Interviewer: The target is a DNA-directed DNA polymerase from an Actinomycetota bacterium: MEDRFKSRRRRVLFDQFDRICLDLTGFYRDVLAVQVGSDAELINSELRPQIEKLAAIGTVTDTIGRIDAIKQARDQLYANVTPLLVFESLFVGLRDARLLVAG

The starting nanobody, numbered sequentially along its chain, is: QVQLVESGGGLVQAGGSLRLSCAASGYTFGNNFVGWFRQAPGKEREGVAAMLEDLGIILYADSVKGRFTISRDKGKNTVYLQMDSLKPEDTATYYCAAYVSGSSGASSLQWGQGTQVTVSS

The predicted pose of the binder on its target:
């Protein structure tokens, strides 16, 4: 009984984190689209102001690096790394404003 | 040491075609980001085409959509920009760029030196 309940919880967390990774990839794909001057329809059109702001402040290198980090997080998730650890590590890295190379 | 070298530029009449190549040395293109950018005299560098095949991302600037095609030949370790229906407004220096991972995880966008494309009317 407890093993089924724990397995179901882990499956739910896995699905939630995987979905978050896919959504973040879509968001940064939209940022990249703006940065390269594409008129491709945004996946997250309701977030256009935020996407355009981030595209103007950041660089193509920053955007691609974040997409790569999300891809690596998804790889860790599929390699059976604890989902919560994967999620926390990814979000701390994406939030750190000191990635502005303060040193 | 990674170097990107563009070739295939030149002078062409409006309506003509060119194919630009970007060859890498010291690095093998995988499915990493590759893109083409251009800069006309007196203007800022602008994006032309971008590709990240693993994620199904292929993007073109509106001004070149339907006329330019980015592609990759992994066997030749080369990225291409096929440019058809060229216009005088396409006159610029064209640069390729690739996202390259370092040995210790440090990664950067590497740029080529550029190739000139001049489209006469």
């Amino acid at each position: 009984m407890e093993d089924r309940f724990k397995s179901r919880r882990r499956r739910v967390l896995f699905d939630q984190f995987d979905r978050i990774c896919l959504d973040l990839t879509g968001f940064y794909r939209d940022v990249l689209a703006v940065q390269v001057g594409s008129d491709a329809e945004l996946i997250n059109s309701e977030l256009r102001p935020q996407i355009e702001k981030l595209a103007a402040i950041g660089t193509v290198t920053d955007t691609i690096g974040r997409i790569d980090a999300i891809k690596q997080a998804r790889d860790q998730l599929y390699a059976n790394v604890t989902p919560l650890l994967v999620f926390e590590s990814l979000f701390v890295g994406l939030r750190d404003a000191r990635l502005l190379v303060a040193g | 040491q990674v170097q990107l070298v563009e070739s295939g530029g030149g002078l062409v009449q409006a309506g003509g075609s060119l194919r630009l190549s970007c060859a890498a040395s010291g690095y093998t293109f995988g499915n990493n980001f590759v893109g083409w950018f251009r800069q006309a005299p007196g203007k800022e560098r602008e994006g032309v085409a971008a590709m990240l095949e693993d994620l199904g991302i292929i993007l073109y600037a509106d001004s070149v959509k339907g006329r330019f095609t980015i592609s990759r030949d992994k066997g030749k370790n080369t990225v291409y920009l096929q440019m058809d229906s060229l216009k005088p407004e396409d006159t610029a220096t064209y640069y390729c760029a690739a996202y390259v991972s370092g040995s210790s995880g440090a990664s950067s966008l590497q740029w080529g030196q550029g190739t000139q494309v001049t489209v006469s009317s």

Designer: All structures and outcomes here are model predictions, untested by experiment.

Interviewer: Is Phe33Val + Leu55Ile in the binder likely to harm binding?

Designer: Yes, it is predicted to be harmful. Position 33 in CDR1 trades an aromatic ring for a small branched side chain, while position 55 in CDR2 moves its branch nearer the backbone. Neither design has a reliable placement on the target, so contacts cannot explain the drop. The starting design remains the template, the one we build on.

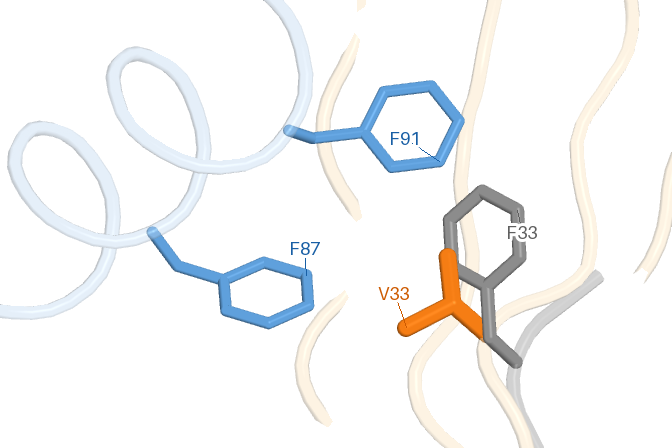
Phe33Val near target Phe87 and Phe91, with the old binder laid onto the new pose, the old side chain gray, the new one orange and target residues blue. Only one of the repeated predictions is pictured each time, with dashes for its possible hydrogen bonds; the discussion ignores those that don't recur across predictions.

Interviewer: Does Phe33Ile + Leu59Trp compromise binding relative to the template?

Designer: Yes, it compromises predicted binding. This candidate removes the ring at binder position 33 and adds a bulky indole at 59 in CDR2. Its placement is also uncertain, and I cannot separate the two effects.

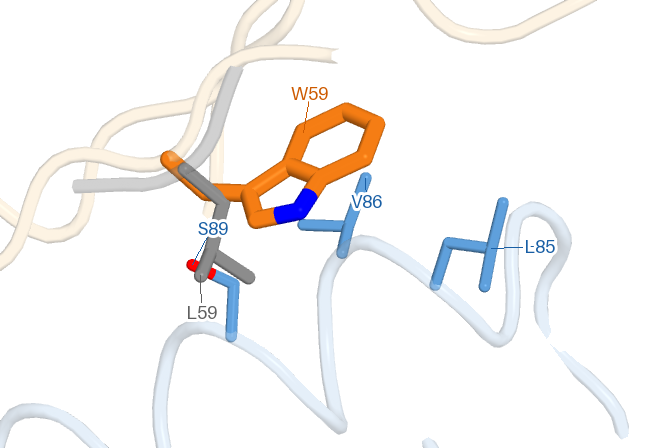
Leu59Trp near target Leu85, Val86 and Ser89, with the old binder laid onto the new pose.

Interviewer: Does Leu52Ile + Leu59Pro strengthen or weaken the complex?

Designer: It weakens the modelled complex. Both substitutions lie in the binder's CDR2. Isoleucine branches closer to the main chain, and proline restricts the backbone and removes its amide hydrogen. Either could alter the loop, but there are no dependable contacts to judge by.

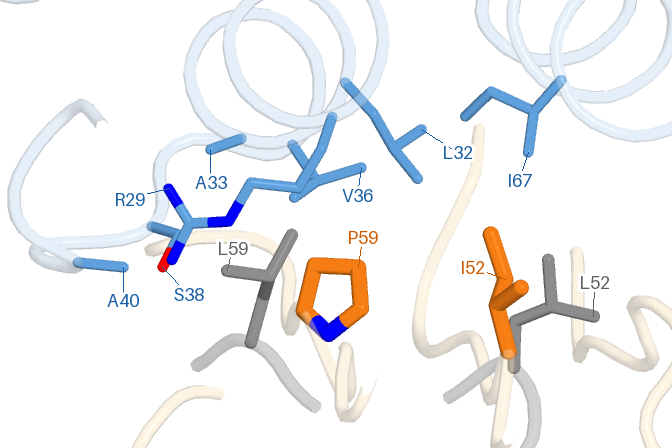
Leu52Ile + Leu59Pro with target residues including Leu32, Ala33, Val36 and Ile67.

Interviewer: What happens to binding if we go with Leu59Ala + Tyr99Phe?

Designer: Predicted binding gets weaker. The binder loses most of a hydrophobic side chain in CDR2 and a hydroxyl in CDR3. With no settled pose, the cause stays open.

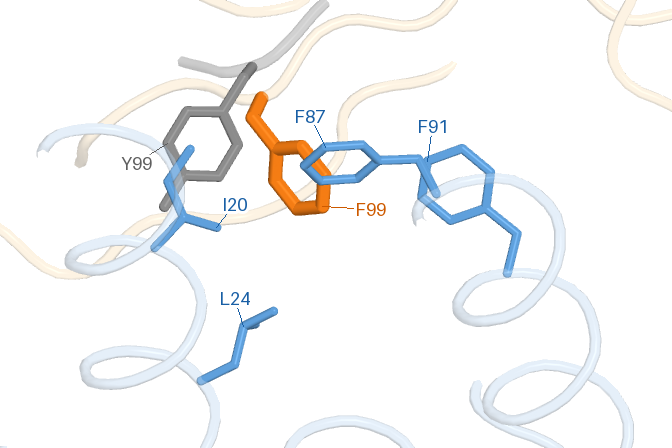
Tyr99Phe near target Ile20, Leu24, Phe87 and Phe91, with the old binder laid onto the new pose.

Interviewer: Is Phe33Leu alone likely to be harmful?

Designer: Yes, the prediction is weaker binding. Leucine keeps binder position 33 hydrophobic, so I infer that the ring's size or flat shape matters, though the pose is too uncertain to show why. The starting design is still the template.

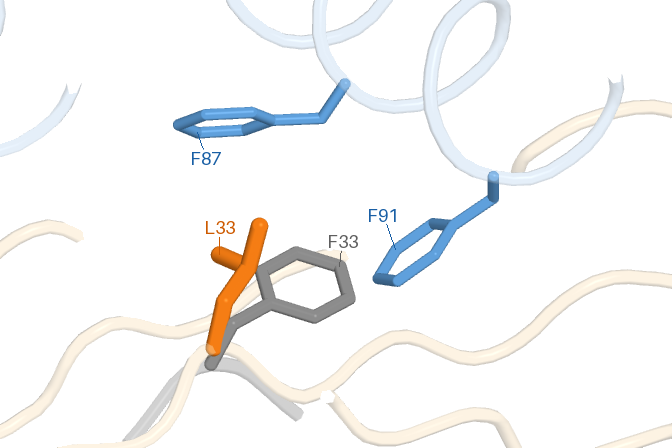
Phe33Leu near target Phe87 and Phe91, with the old binder laid onto the new pose.

Interviewer: Does Ser101Arg compromise binding?

Designer: No, it's a predicted improvement. With serine at this CDR3 position the binder has no clear placement, and with arginine it gains one. Arg101 forms a salt bridge with target Asp68 and rests against target Gln72. The long, positive side chain plausibly anchors the loop to this helix, despite the like charge of target Lys71 nearby. This candidate becomes the template.

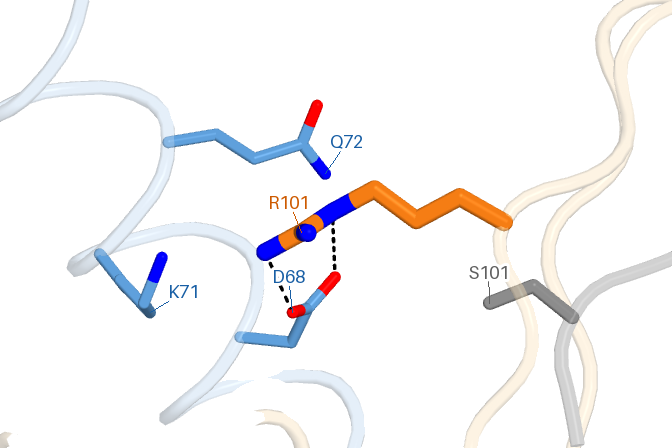
Ser101Arg with target Asp68, Lys71 and Gln72.

Interviewer: Does Leu55Ala strengthen or weaken that complex?

Designer: It greatly weakens it in the prediction. Binder Leu55 in CDR2 lies against target Thr25, and with alanine the pose becomes unreliable. A lone methyl group is probably too short to supply that packing. We keep leucine.

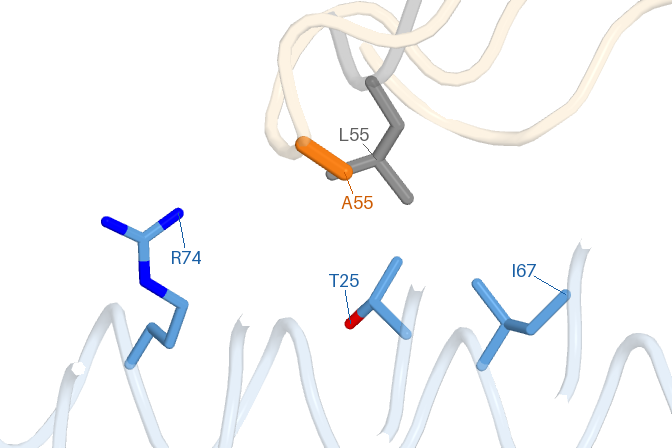
Leu55Ala with target Thr25, Ile67 and Arg74.

Interviewer: What happens if we go with Asp54Ile?

Designer: Predicted binding gets much weaker. Binder Asp54 in CDR2 sits against target Lys71 and forms a salt bridge with it, whereas the isoleucine candidate cannot be placed reliably. Isoleucine offers no polar interaction in exchange, and its branched shape may fit poorly. The template stands.

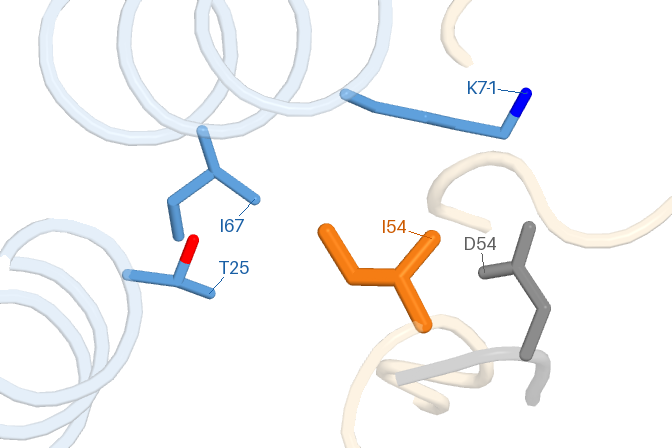
Asp54Ile with target Thr25, Ile67 and Lys71.

Interviewer: Is Phe33Leu + Tyr99Phe likely to be harmful?

Designer: Yes, it is predicted to be very harmful. In the template, binder Phe33 touches target Ile64, and binder Tyr99 covers target Ile64, Gly65 and Asp68. Removing one ring and the other's hydroxyl leaves no trustworthy pose. Their shared patch may be disrupted, but I cannot apportion the loss. Both original residues stay.

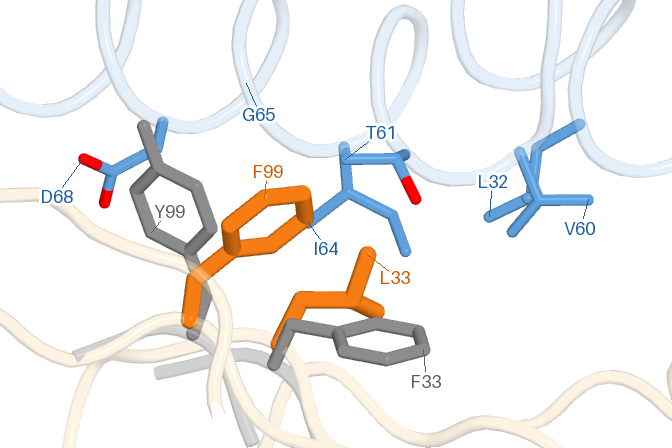
Phe33Leu + Tyr99Phe laid onto the template's pose, with target residues including Ile64, Gly65 and Asp68.

Interviewer: Does Asn32Ile + Leu59Met compromise binding relative to the template?

Designer: No, computed binding improves. Binder Asn32 in CDR1 only grazes target Asp68 and Lys71, while isoleucine settles against Asp68. Binder Met59 keeps leucine's contacts with target Leu32 and Ala33 and also reaches target Val36, a nonpolar patch suited to a flexible hydrophobic chain.

Elsewhere, binder Phe33 and Leu52 gain contact with target Leu32, and binder Arg101 is no longer close to target Lys71. Binder Lys65 loses a salt bridge to target Asp39, and binder Leu109 loses contact with target Ile64. The added packing seems to outweigh these losses, though neither substitution can take sole credit. Both enter the template.

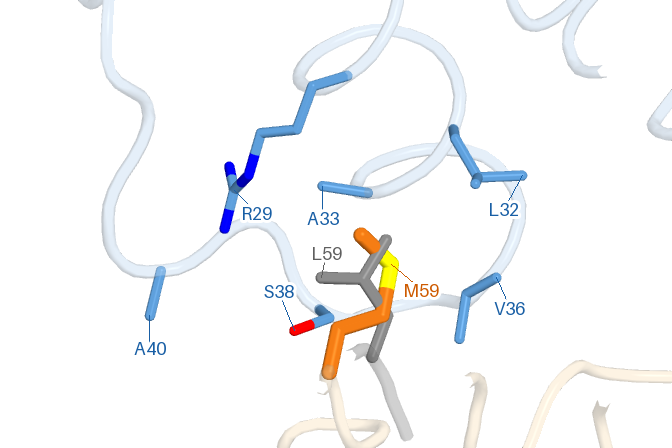
Leu59Met with target residues including Arg29, Leu32, Ala33 and Val36.

Interviewer: Does Glu53Asp + Asp54Tyr strengthen or weaken the complex?

Designer: It strengthens the modelled complex. In CDR2, binder position 53 makes no lasting target contact with either residue. Binder Tyr54 gives up the salt bridge to target Lys71 but still lies against it, and adds packing with target Ile67 and a hydrogen bond to that residue's backbone. Binder Arg101 is again near target Lys71.

So position 54 need not be charged. Tyrosine may succeed where isoleucine fails because it combines a broad ring with a polar tip, although Glu53Asp could also contribute. Both are carried forward.

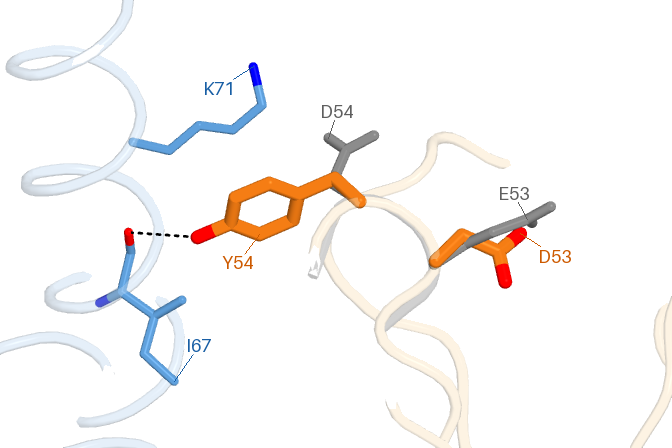
Glu53Asp + Asp54Tyr with target Ile67 and Lys71.

Interviewer: What happens to binding with Asn31Val + Ile32Tyr?

Designer: It is predicted to get much weaker. In CDR1, binder Asn31 just brushes target Lys71, while binder Ile32 now fits against both target Asp68 and Lys71. The candidate has no dependable placement. Tyrosine may be too large there, or valine may disturb the loop. We keep neither.

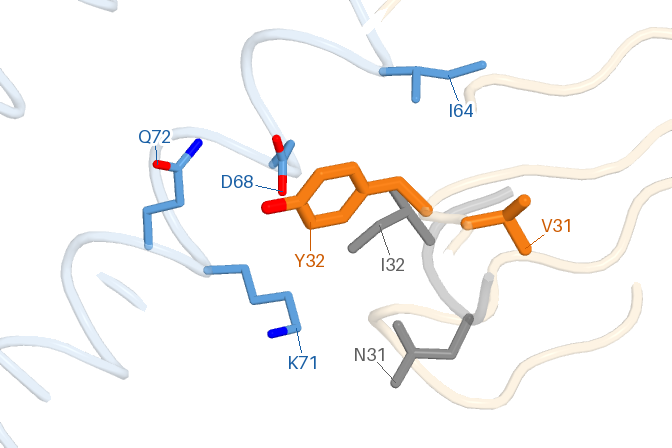
Asn31Val + Ile32Tyr laid onto the template's pose, with target Ile64, Asp68, Lys71 and Gln72.

Interviewer: Is Ile32Ser + Ser107Ala likely to harm binding?

Designer: Yes, a large loss is predicted. Binder Ser32 hardly reaches target Asp68 and lacks isoleucine's contact with target Lys71. Binder Tyr99 loses the hydrogen bond it makes to target Asp68 in the template, and binder Leu52 parts from target Leu32. Separating binder Arg101 from target Lys71 does not compensate. Position 107 in CDR3 has no stable contact either way, so I suspect the smaller side chain at 32, without proof. The template is unchanged.

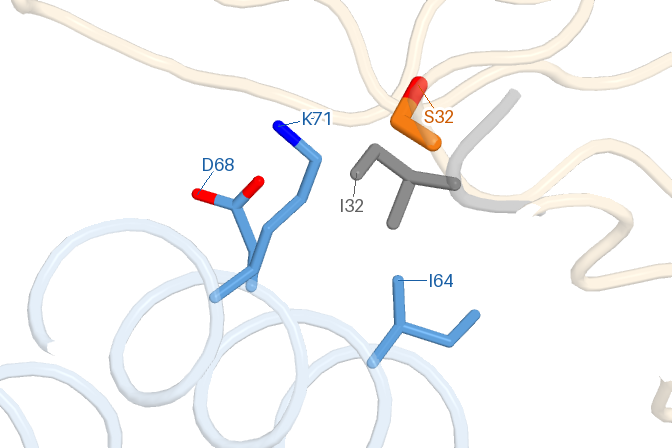
Ile32Ser with target Ile64, Asp68 and Lys71.

Interviewer: Does Phe29Leu + Leu52Gln compromise binding?

Designer: Yes, severely, according to the prediction. Binder Phe29 in CDR1 has no consistent target contact, but binder Leu52 nestles against target Leu32 and Ile67. The candidate's pose is uncertain. A polar amide would plausibly suit those hydrophobic neighbours poorly, though this pair alone cannot establish that. Neither is retained.

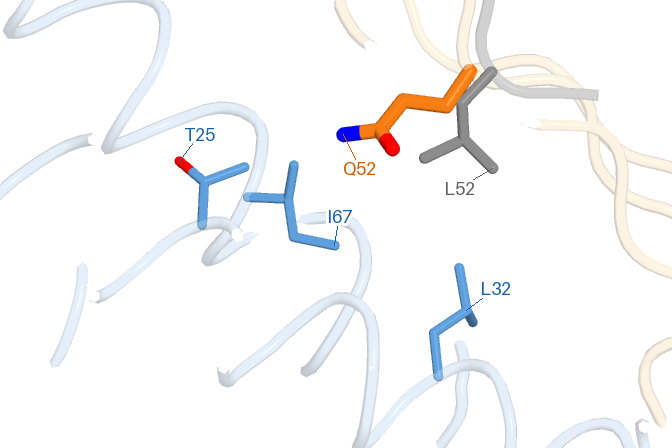
Leu52Gln with target Thr25, Leu32 and Ile67.

Interviewer: Does Phe29Leu + Ala106Ser strengthen or weaken the complex?

Designer: It does neither, as predicted binding is about the same. Binder position 29 still has no regular partner, and Ser106 in CDR3 merely skims target Leu100 and Ala102, where alanine makes no lasting contact. Phe29Leu thus looks tolerable, which points to Leu52Gln as the problem in the previous candidate. We stay with the template.

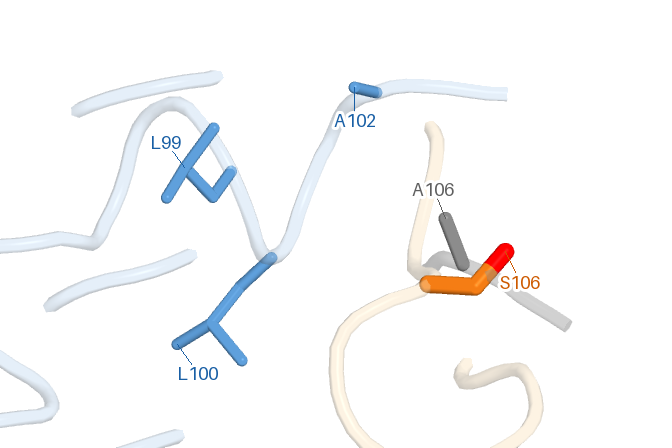
Ala106Ser with target Leu99, Leu100 and Ala102.

Interviewer: What happens if we go with Ile32Ser + Leu52Gln?

Designer: Expected binding gets much weaker. Binder Ile32, against target Asp68 and Lys71, and binder Leu52, against target Leu32 and Ile67, both become polar, and no reliable pose remains. That fits a need for nonpolar packing at these sites without isolating either. The template stands.

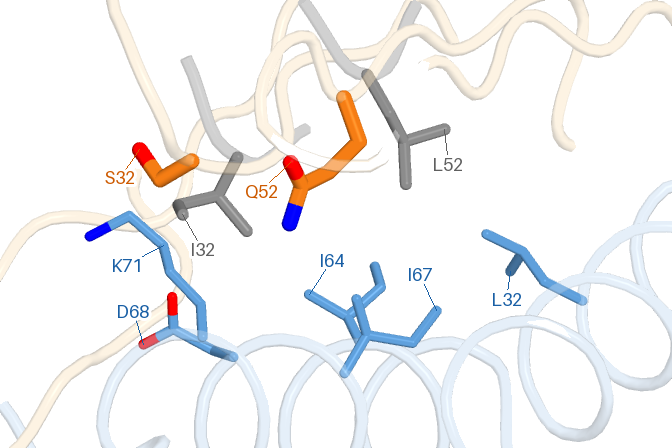
Ile32Ser + Leu52Gln with target Leu32, Ile64, Ile67, Asp68 and Lys71.

Interviewer: Which design comes out best overall?

Designer: The one carrying Asn32Ile + Glu53Asp + Asp54Tyr + Leu59Met + Ser101Arg. It is predicted to bind far better than the start, with moderate confidence in its interface.

Its sequence is: QVQLVESGGGLVQAGGSLRLSCAASGYTFGNIFVGWFRQAPGKEREGVAAMLDYLGIIMYADSVKGRFTISRDKGKNTVYLQMDSLKPEDTATYYCAAYVRGSSGASSLQWGQGTQVTVSS

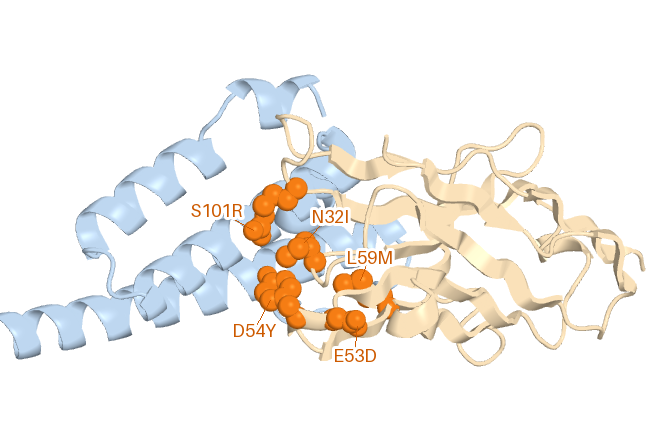
The final complex, with the target pale blue, the binder pale orange and side chains that differ from the start as orange spheres.

Interviewer: What does this target want from a binder?

Designer: The predictions favor a few polar anchors amid close packing, centred on the target helix from Val60 to Gln72. Binder Arg101 supplies a positive charge for target Asp68, and binder Tyr99 hydrogen bonds to the same residue. Binder Tyr54 offers a ring to target Ile67 and Lys71 and a hydrogen bond to the Ile67 backbone.

Around these, they favor hydrophobic binder side chains: medium-sized Ile32, aromatic Phe33 against target Leu32 and Ile64, Leu52 against target Leu32 and Ile67, and Leu55 against target Thr25. Flexible Met59 ends up against target Arg29, Leu32 and Ala33. Binder Phe37 and Leu109 also meet target Val60, and the backbones of binder Tyr60 and Asp62 hydrogen bond to the target loop at Ser38 and Gly37, though no candidate varies those four.

Single substitutions in the binder argue against leucine at 33, isoleucine at 54 and alanine at 55. With less certainty, because they come in pairs, the predictions also disfavor serine or tyrosine at 32, glutamine at 52, phenylalanine at 99, and tryptophan, proline or alanine at 59.